Designing a nanobody against a Microbacterium DUF559 domain-containing protein

This site asks a binder to satisfy two kinds of chemistry at once. Nonpolar side chains and a loop rich in cysteine and proline lie close to acidic and basic residues, so covering the greasy surface risks burying charges without partners. The target is a DUF559 domain-containing protein from Microbacterium, and the binder is a nanobody (VHH). All structures and binding outcomes here come from computation, and none is measured.

Target sequence: MPKRRACPCPELDLEVLDGQGRRLGISEFVYREYRVVVEVEGDHHRTERTQWNRDIEKYHAYAEAGIEVVRLTSKHIRGRHPTAVEIVRAALHRHGWNG

Starting nanobody: EVQLVESGGGLVQPGGSLRLSCAASGFTSGGFIAAWFRQAPGKEREGVSGIIEFLGFQYYADSVKGRFTISSDNAKNTVYLQMNSLRPEDTAVYYCARRDIYSSATISVSGWDYWGKGTLVTVSS

A model of the two together, with the target as the first chain:
Amino acid sequence: MPKRRACPCPELDLEVLDGQGRRLGISEFVYREYRVVVEVEGDHHRTERTQWNRDIEKYHAYAEAGIEVVRLTSKHIRGRHPTAVEIVRAALHRHGWNG
Amino acid sequence: EVQLVESGGGLVQPGGSLRLSCAASGFTSGGFIAAWFRQAPGKEREGVSGIIEFLGFQYYADSVKGRFTISSDNAKNTVYLQMNSLRPEDTAVYYCARRDIYSSATISVSGWDYWGKGTLVTVSS
């Protein structure tokens, strides 16, 4: 069988900056060179509402800085046919990654 | 209760091979970040190899690249480190670690949440 395709190494738990060095937020999986961030969504209902609002504001700031946020859920990561690698690779290709 | 248990350490001659296992219990299968660390006497703990399973990414310290291979078996919830062409400088206690991919908000920047007790590897003629 052919080997599963892979993503390149992200930076972990990295402070995300705009083009002027201003702090926009912290994200768990950052492809700084390609201006792509990967966020994994949890299932916690109560903290989800507060965190969801903060996440929306963060993602708006990222978008204004030209940074694409790829949001993954458990189905993308652990489903019958996990698609996380394909989704992340597609985002990286949109941002100039050649792998 | 979550637990990581390493096994497979031992005494081996230079040039030999060992396979370490890290069996996880209490963790969801698949979708994990795991790594192997090692600590030789009198030295700081150092990263050896790691896997970001849901991205299909594996990394290796330069000192082990080409000799060690990290892999996983999700059905057994186990991560492996195949160590070939062992050298005396590989002598250390080897630890596996995992971190949670669902940590809300603030993952610590130091960031390994779960550790095994370690397994000793001795490479000596």
């Amino acid at each position: 069988m052919p080997k599963r395709r892979a993503c390149p190494c992200p930076e972990l738990d990295l402070e995300v900056l705009d083009g002027q060095g201003r702090r926009l937020g912290i994200s768990e999986f950052v492809y700084r060179e390609y201006r792509v961030v990967v966020e994994v969504e949890g299932d916690h209902h109560r903290t989800e509402r507060t965190q969801w609002n903060r996440d929306i504001e963060k993602y708006h700031a990222y978008a204004e800085a030209g940074i694409e946020v790829v949001r993954l859920t458990s189905k993308h990561i652990r489903g019958r046919h996990p698609t996380a690698v394909e989704i992340v690779r597609a985002a990286l290709h949109r941002h100039g990654w050649n792998g | 209760e979550v637990q990581l248990v390493e096994s497979g350490g031992g005494l081996v001659q230079p040039g030999g091979s060992l396979r370490l296992s890290c069996a996880a219990s209490g963790f969801t299968s698949g979708g994990f970040i795991a790594a192997w660390f090692r600590q030789a006497p009198g030295k700081e703990r150092e990263g050896v190899s790691g896997i970001i399973e849901f991205l299909g990414f594996q990394y290796y310290a330069d000192s082990v690249k080409g000799r060690f291979t990290i892999s996983s078996d999700n059905a057994k919830n186990t991560v492996y480190l195949q160590m070939n062409s062992l050298r005396p400088e590989d002598t250390a206690v080897y630890y596996c670690a995992r971190r949670d991919i669902y940590s809300s908000a603030t993952i610590s920047v130091s960031g390994w949440d779960y550790w095994g007790k370690g397994t000793l590897v001795t490479v000596s003629s």

Numbering is sequential along each chain, with no antibody scheme applied. Every edit is to the binder and is judged against the parent, the best design up to that point.

Gly31Asn/Tyr102Phe is predicted to bind worse than the starting design. In the parent, Gly31 in CDR1 and the CDR3 residue Tyr102 both hydrogen-bond to target Arg78, and the tyrosine also lies against target Val40, Glu41 and Gly42. The variant has no reliable placement, so its contacts cannot be read. Losing the hydroxyl or crowding the glycine position could each be responsible.

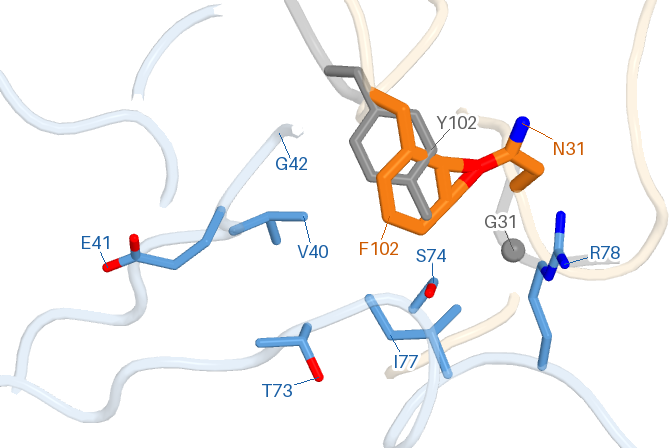
Gly31Asn/Tyr102Phe near target Val40, Glu41, Gly42 and Arg78, with old side chains in gray, new ones in orange and target residues in blue. In every panel, a dashed line is a polar contact in that particular model; the text follows the consensus of the predictions, so the two can differ.

Tyr102Ile/Val109Arg outperforms the parent in silico and replaces it. Ile102 leaves the tyrosine's patch for the target helix bearing Ser74, Ile77 and Arg78, where an aliphatic group can make nonpolar contact. Arg109, also in CDR3, only grazes target Asp13, as valine did. Binder Asp100 gains a salt bridge to target Arg78 and binder Ile101 reaches target Phe29, while the Gly31 hydrogen bond and a salt bridge from binder Glu53 to target Arg4 disappear. Neither edit can be credited alone.

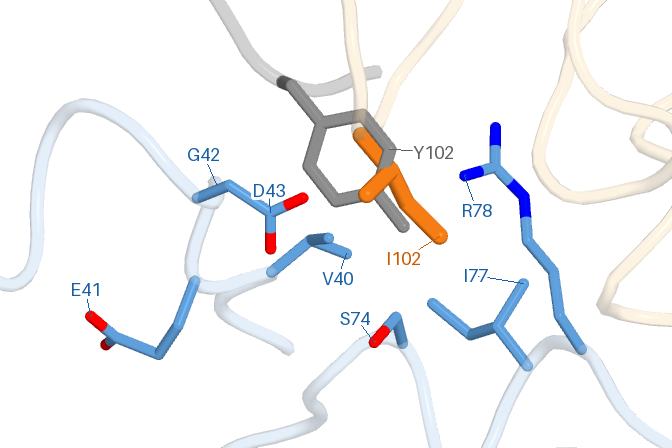
Tyr102Ile among target Val40, Gly42, Ser74, Ile77 and Arg78.

With Leu55Gly, the design is much less likely to bind, by the model. This CDR2 leucine forms a main-chain hydrogen bond with target Cys7 and nestles against target Cys7, Pro10 and Val88. Without it the model finds no dependable arrangement. Glycine could still make the hydrogen bond, so the likely cost is lost nonpolar bulk, perhaps with a looser loop.

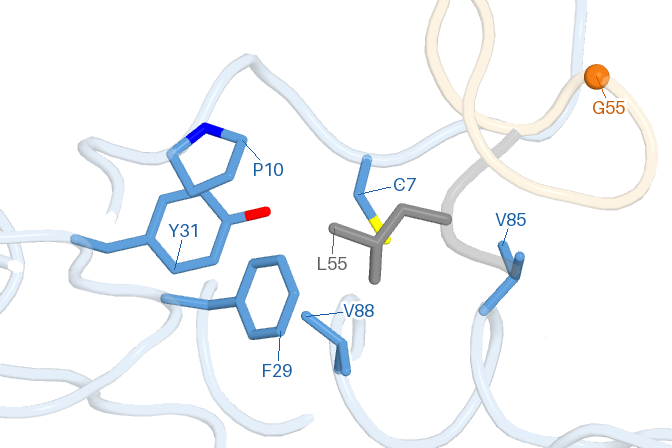
Leu55Gly laid onto the earlier design's pose, near target Cys7, Pro10 and Val88.

Gly30Val/Phe57Ala is a better predicted binder and becomes the parent. In CDR1, Val30 trades a backbone hydrogen bond to target Arg78 for side-chain contact with target Ser74 and Ile77. In CDR2, Ala57 keeps target Cys9 but gives up Pro8. The nanobody resettles, bringing its Tyr59 against target Cys9, while binder Thr28 and Asp100 lose their hold on target Arg78. Added nonpolar contact at 30, a closer fit at 57, or both may explain the gain.

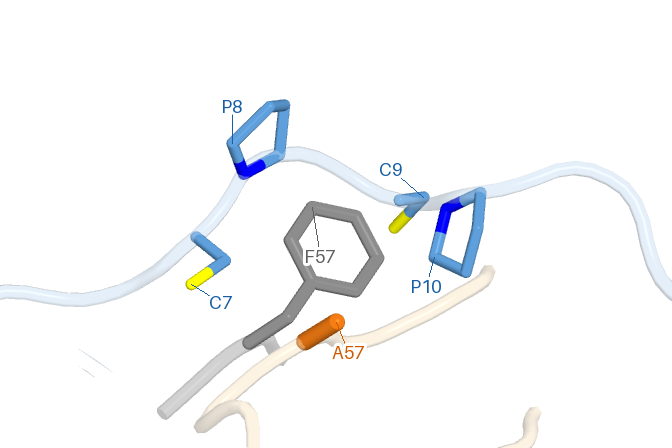
Phe57Ala beside target Cys7, Pro8, Cys9 and Pro10.

Tyr59Gly is predicted to be deleterious. The CDR2 tyrosine rests on target Cys9 and hydrogen-bonds to the backbone of target Pro10. Glycine has only a trace of contact with Cys9, and the binder moves. The tyrosine appears to help secure this loop of the target.

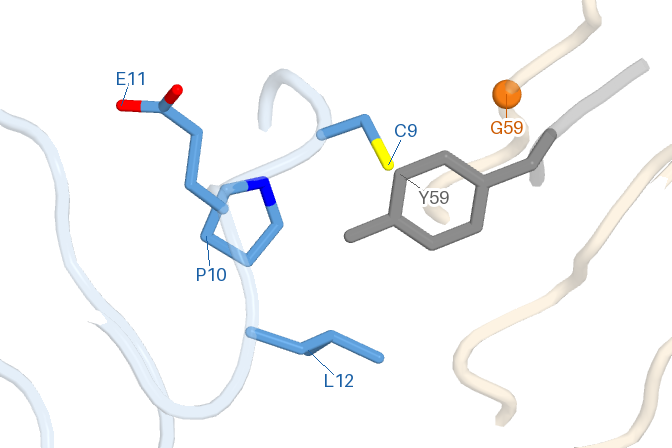
Tyr59Gly next to target Cys9, Pro10 and Leu12.

Ala57Leu/Tyr59Met underperforms by a wide margin in silico. Leu57 touches target Cys9 just as alanine did, while Met59 makes no lasting contact in place of the tyrosine's packing and hydrogen bond. New contacts from binder Val30 to target Val40 and binder Ser104 to target Gln51 do not compensate. A flexible chain seems a poor substitute for the ring, though the leucine may share the blame.

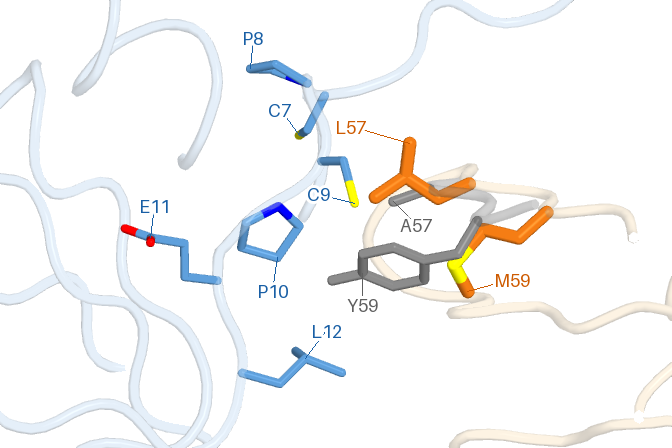
Ala57Leu/Tyr59Met along the target loop from Cys7 to Leu12.

For Arg99Val/Ser110Ala, both in CDR3, the prediction is poorer binding. Arg99 forms salt bridges with target Asp13 and Glu28, and Ser110 skims Asp13. Neither replacement engages the target, and the binder repositions with its Val30 against target Arg78. Leaving the acidic pair without its positive partner is the most plausible cause.

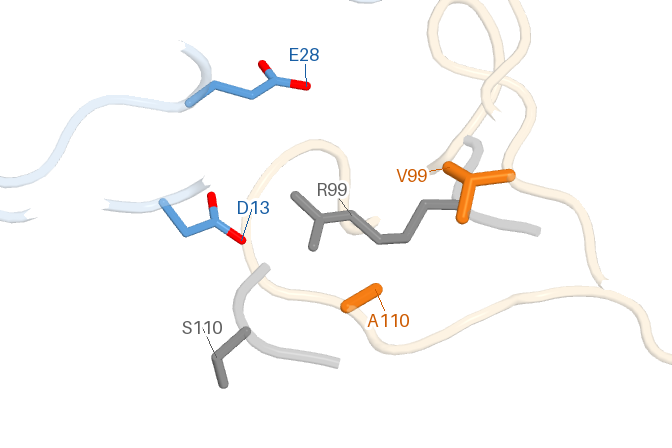
Arg99Val/Ser110Ala opposite target Asp13 and Glu28.

Ile107Leu is predicted to be beneficial and is carried forward. In the parent this CDR3 isoleucine has no persistent contact, and leucine merely brushes target Glu28, too little to explain the result. Elsewhere, binder Val30 gains target Arg78 and binder Tyr59 gains target Leu12. Moving the side-chain branch away from the backbone may let the loops settle differently.

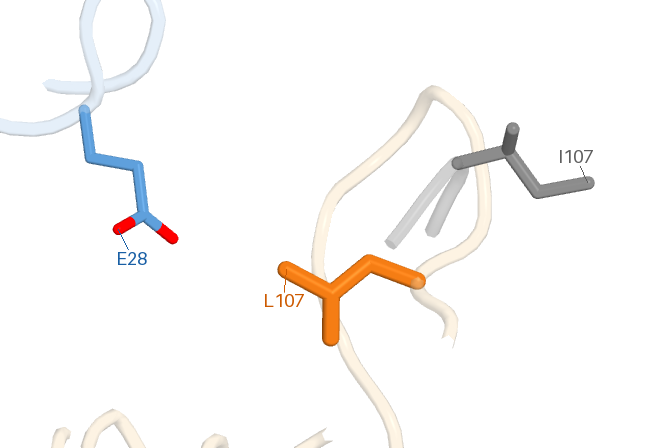
Ile107Leu near target Glu28.

Gly31Val/Leu55Ile makes a far poorer predicted binder. Val31 reaches target Val40 and Ile77, where glycine only skirted Ile77. Ile55 keeps the hydrogen bond to target Cys7 and contact with Cys7 and Pro10, but misses Val88. As the binder shifts, its Tyr59 loses target Leu12, and its Ile102 loses target Ile77 and a main-chain hydrogen bond to target Asp43. Branching close to the backbone may be awkward at either edited position.

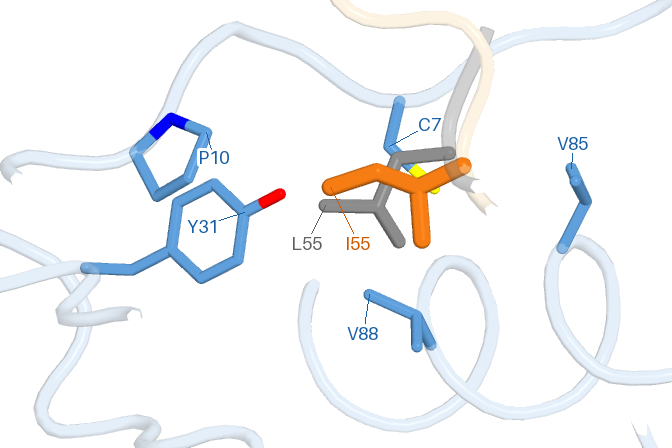
Leu55Ile among target Cys7, Pro10 and Val88.

Ile52Thr/Tyr59Phe is predicted to bind much worse. Ile52 in CDR2 spans target Pro10, Leu12 and Phe29, and the smaller, more polar threonine retains only Phe29. Phe59 loses target Leu12 and hardly meets Cys9. Binder Val30 and Phe54 also lose target Arg78 and Val38, respectively. Both edits thin the cover over the same nonpolar loop, so this does not isolate the value of the tyrosine hydroxyl.

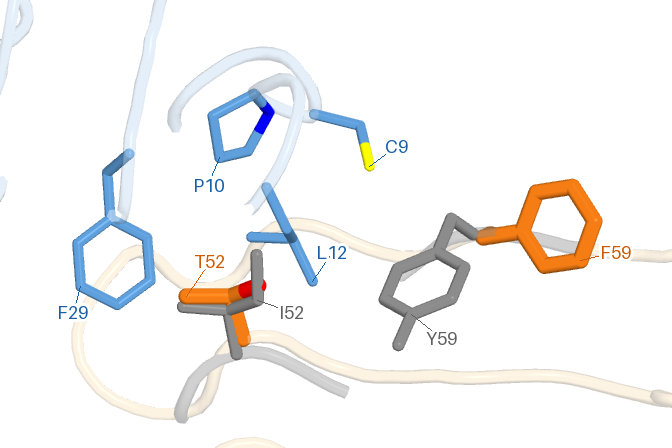
Ile52Thr/Tyr59Phe facing target Cys9, Pro10, Leu12 and Phe29.

Tyr59Asp underperforms the parent in silico. Aspartate keeps only a faint contact with target Cys9 and none with Leu12. Binder Val30 rearranges against target Ile77 and Arg78, while binder Phe54 loses target Val38 and binder Ile102 its bond to target Asp43. A short, charged group probably cannot cover this nonpolar surface, in keeping with the glycine result.

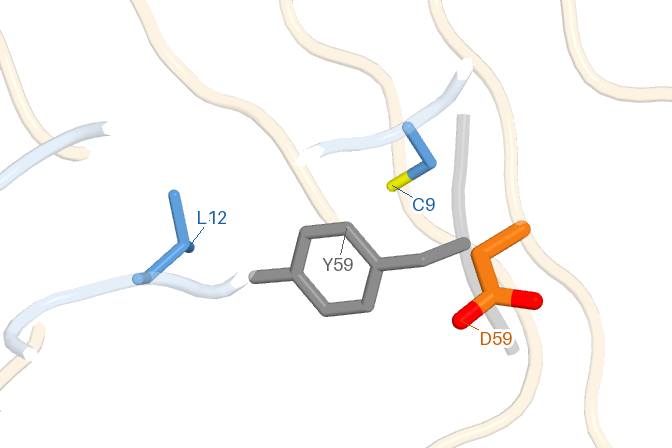
Tyr59Asp beside target Cys9 and Leu12.

The model rates Arg99Thr/Ser110Leu less likely to bind. The salt bridges to target Asp13 and Glu28 vanish, and neither new residue finds a stable partner. Binder Tyr59 regains its hydrogen bond to target Pro10, but binder Phe54 and Ile102 lose target Val38 and Ile77, respectively. Polarity without reach or charge seems insufficient at 99, although position 110 again changes alongside it.

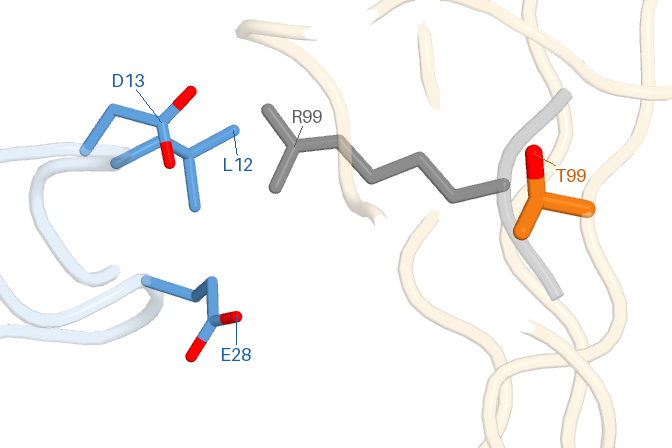
Arg99Thr near target Leu12, Asp13 and Glu28.

Ala57Gly/Leu107Tyr is a poorer predicted binder. Tyr107 extends well beyond the leucine's light touch on target Glu28, meeting target His45 and Gln51 and hydrogen-bonding to Asp55. Gly57, however, scarcely reaches target Cys7 and Cys9, and binder Leu55 loses target Pro10. A weakened CDR2 grip may outweigh the new contacts, or the tyrosine may itself pull the binder out of place.

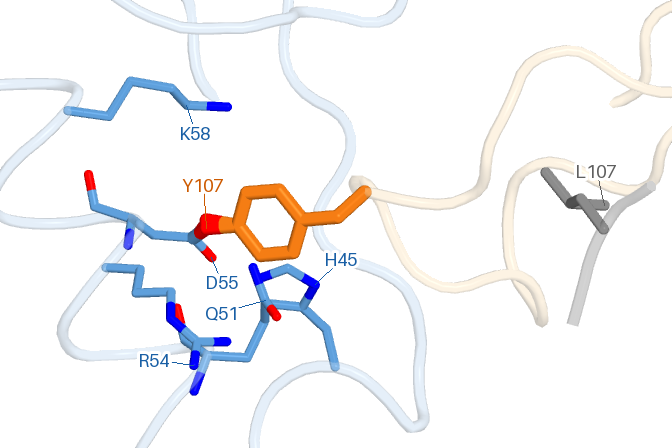
Leu107Tyr near target His45, Gln51 and Asp55, with the old binder laid onto the new pose.

Phe54Trp/Leu55Phe is predicted to be strongly deleterious. Phe54 in CDR2 sits among target Phe29, Val38, Val40, Leu72 and Ile77. Tryptophan gains Ala84 but loses both valines. Phe55 keeps target Cys7 and Val88 and adds Val85, but gives up Pro10 and the main-chain hydrogen bond. The larger rings stay on nonpolar surface yet apparently fit it less well.

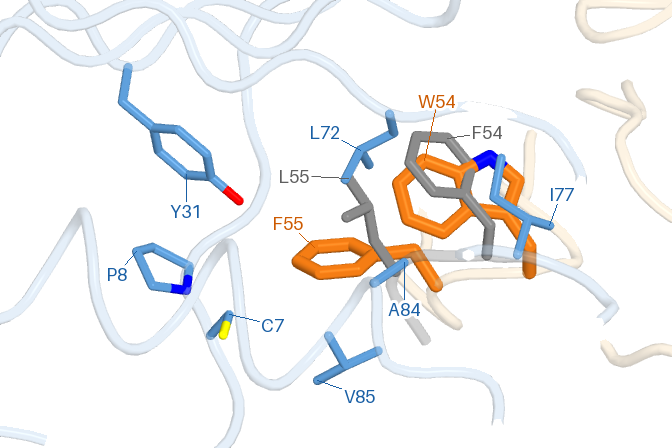
Phe54Trp/Leu55Phe among target Cys7, Leu72, Ile77, Ala84 and Val85.

Ile33Ala/Ile102Pro is far less likely to bind, by the model. Ile33 in CDR1 leans on target Phe29, which alanine no longer reaches. Pro102 touches only target Val40, surrendering the isoleucine's contacts with target Ser74, Ile77 and Arg78 and its bond to Asp43. The binder reorients, and although its Phe32 picks up target Phe29 and its Ser29 bonds to target Arg78, binder Val30, Phe54 and Tyr59 all shed contacts. This pair alone cannot show which edit is costly.

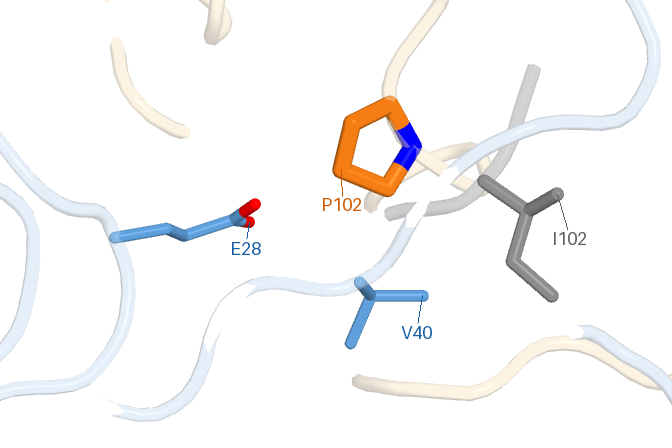
Ile102Pro near target Glu28 and Val40, with the old binder laid onto the new pose.

Ile102Pro/Ser110Tyr is predicted to bind better and becomes the parent. Pro102 again gives up the helix and the Asp43 bond, but now lies along target Val40, Glu41 and Gly42. Where serine only skimmed target Asp13, Tyr110 spreads over Asp13, Ile26, Ser27 and Glu28 and hydrogen-bonds to the Ile26 backbone. Binder Thr28 and Gly31 recover target Arg78 and binder Ile101 reaches target Ile77, though binder Phe54 loses target Val38 and Leu72. Proline is thus tolerated in this setting, which suggests that Ile33Ala hurt the previous design, that Tyr110 offsets a cost of proline, or both.

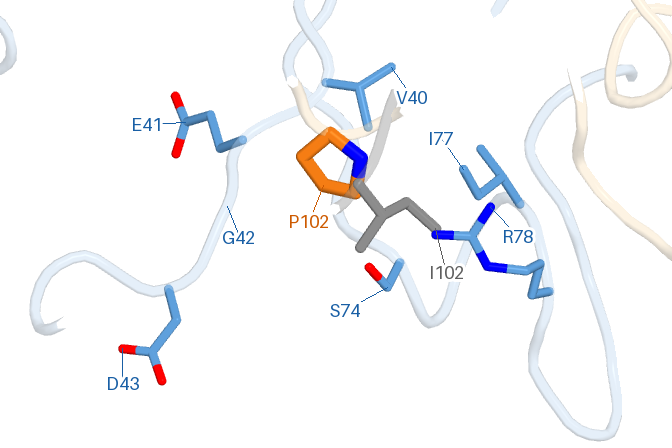
Ile102Pro among target Val40, Glu41, Gly42, Ile77 and Arg78.

Ala57Ile/Arg109Pro underperforms heavily in silico. In this parent, Arg109 forms salt bridges with target Glu39 and Asp55, despite the like charge of nearby target Lys58. Proline abandons these and just grazes target Asp13. Ile57 adds target Cys7 to Cys9, but the binder is displaced, its Thr28 and Gly31 losing target Arg78 and its Ile52 losing target Leu12. Lost charge pairing, a constrained CDR3 backbone and bulk at 57 could all contribute.

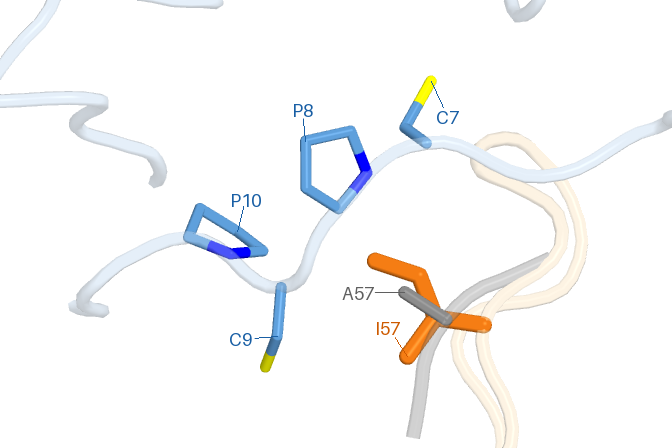
Ala57Ile beside target Cys7, Pro8, Cys9 and Pro10.

The best design overall is the one produced by Ile102Pro/Ser110Tyr. Relative to the start it carries Gly30Val/Phe57Ala/Tyr102Pro/Ile107Leu/Val109Arg/Ser110Tyr, and it is a far better predicted binder, with a confidently modelled interface.

Final nanobody: EVQLVESGGGLVQPGGSLRLSCAASGFTSVGFIAAWFRQAPGKEREGVSGIIEFLGAQYYADSVKGRFTISSDNAKNTVYLQMNSLRPEDTAVYYCARRDIPSSATLSRYGWDYWGKGTLVTVSS

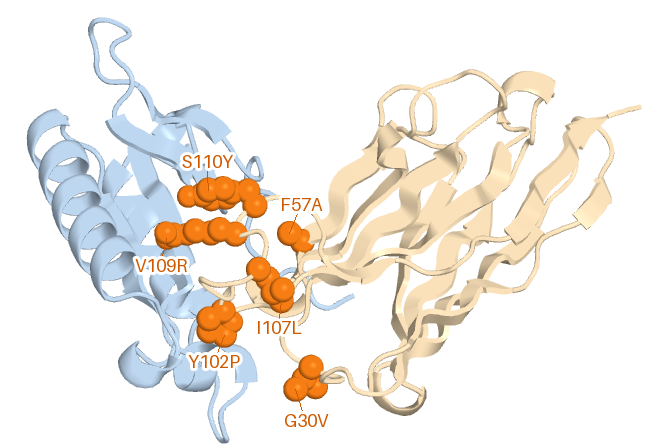
The whole final complex, with the target in pale blue, the binder in pale orange and side chains that differ from the start as orange spheres.

The predictions favor a closely fitted nonpolar core. Binder Leu55 sits against target Cys7, Pro10 and Val88, Tyr59 covers target Cys9 and Leu12, Ile52 meets target Pro10 and Leu12, and Ile33, Phe54 and Ile101 gather around target Phe29. Single edits support the leucine at 55 and tyrosine at 59, as well as leucine over isoleucine at 107. Support elsewhere comes from paired edits and contacts, and is less certain.

Around that core, the predictions favor binder arginines at 99, facing target Asp13 and Glu28, and at 109, facing target Glu39 and Asp55. They also favor tyrosine at 110 along the target's Ile26 strand, with proline at 102 in that setting, alanine at 57, and valine at 30 followed by glycine at 31 beside target Arg78. They argue against shrinking the nonpolar side chains at 33, 52 and 55, enlarging 54 and 55 together, replacing Tyr59 or removing either arginine. Several poorer designs gain contacts while losing established ones, so a new contact is best judged by what the rest of the interface gives up for it.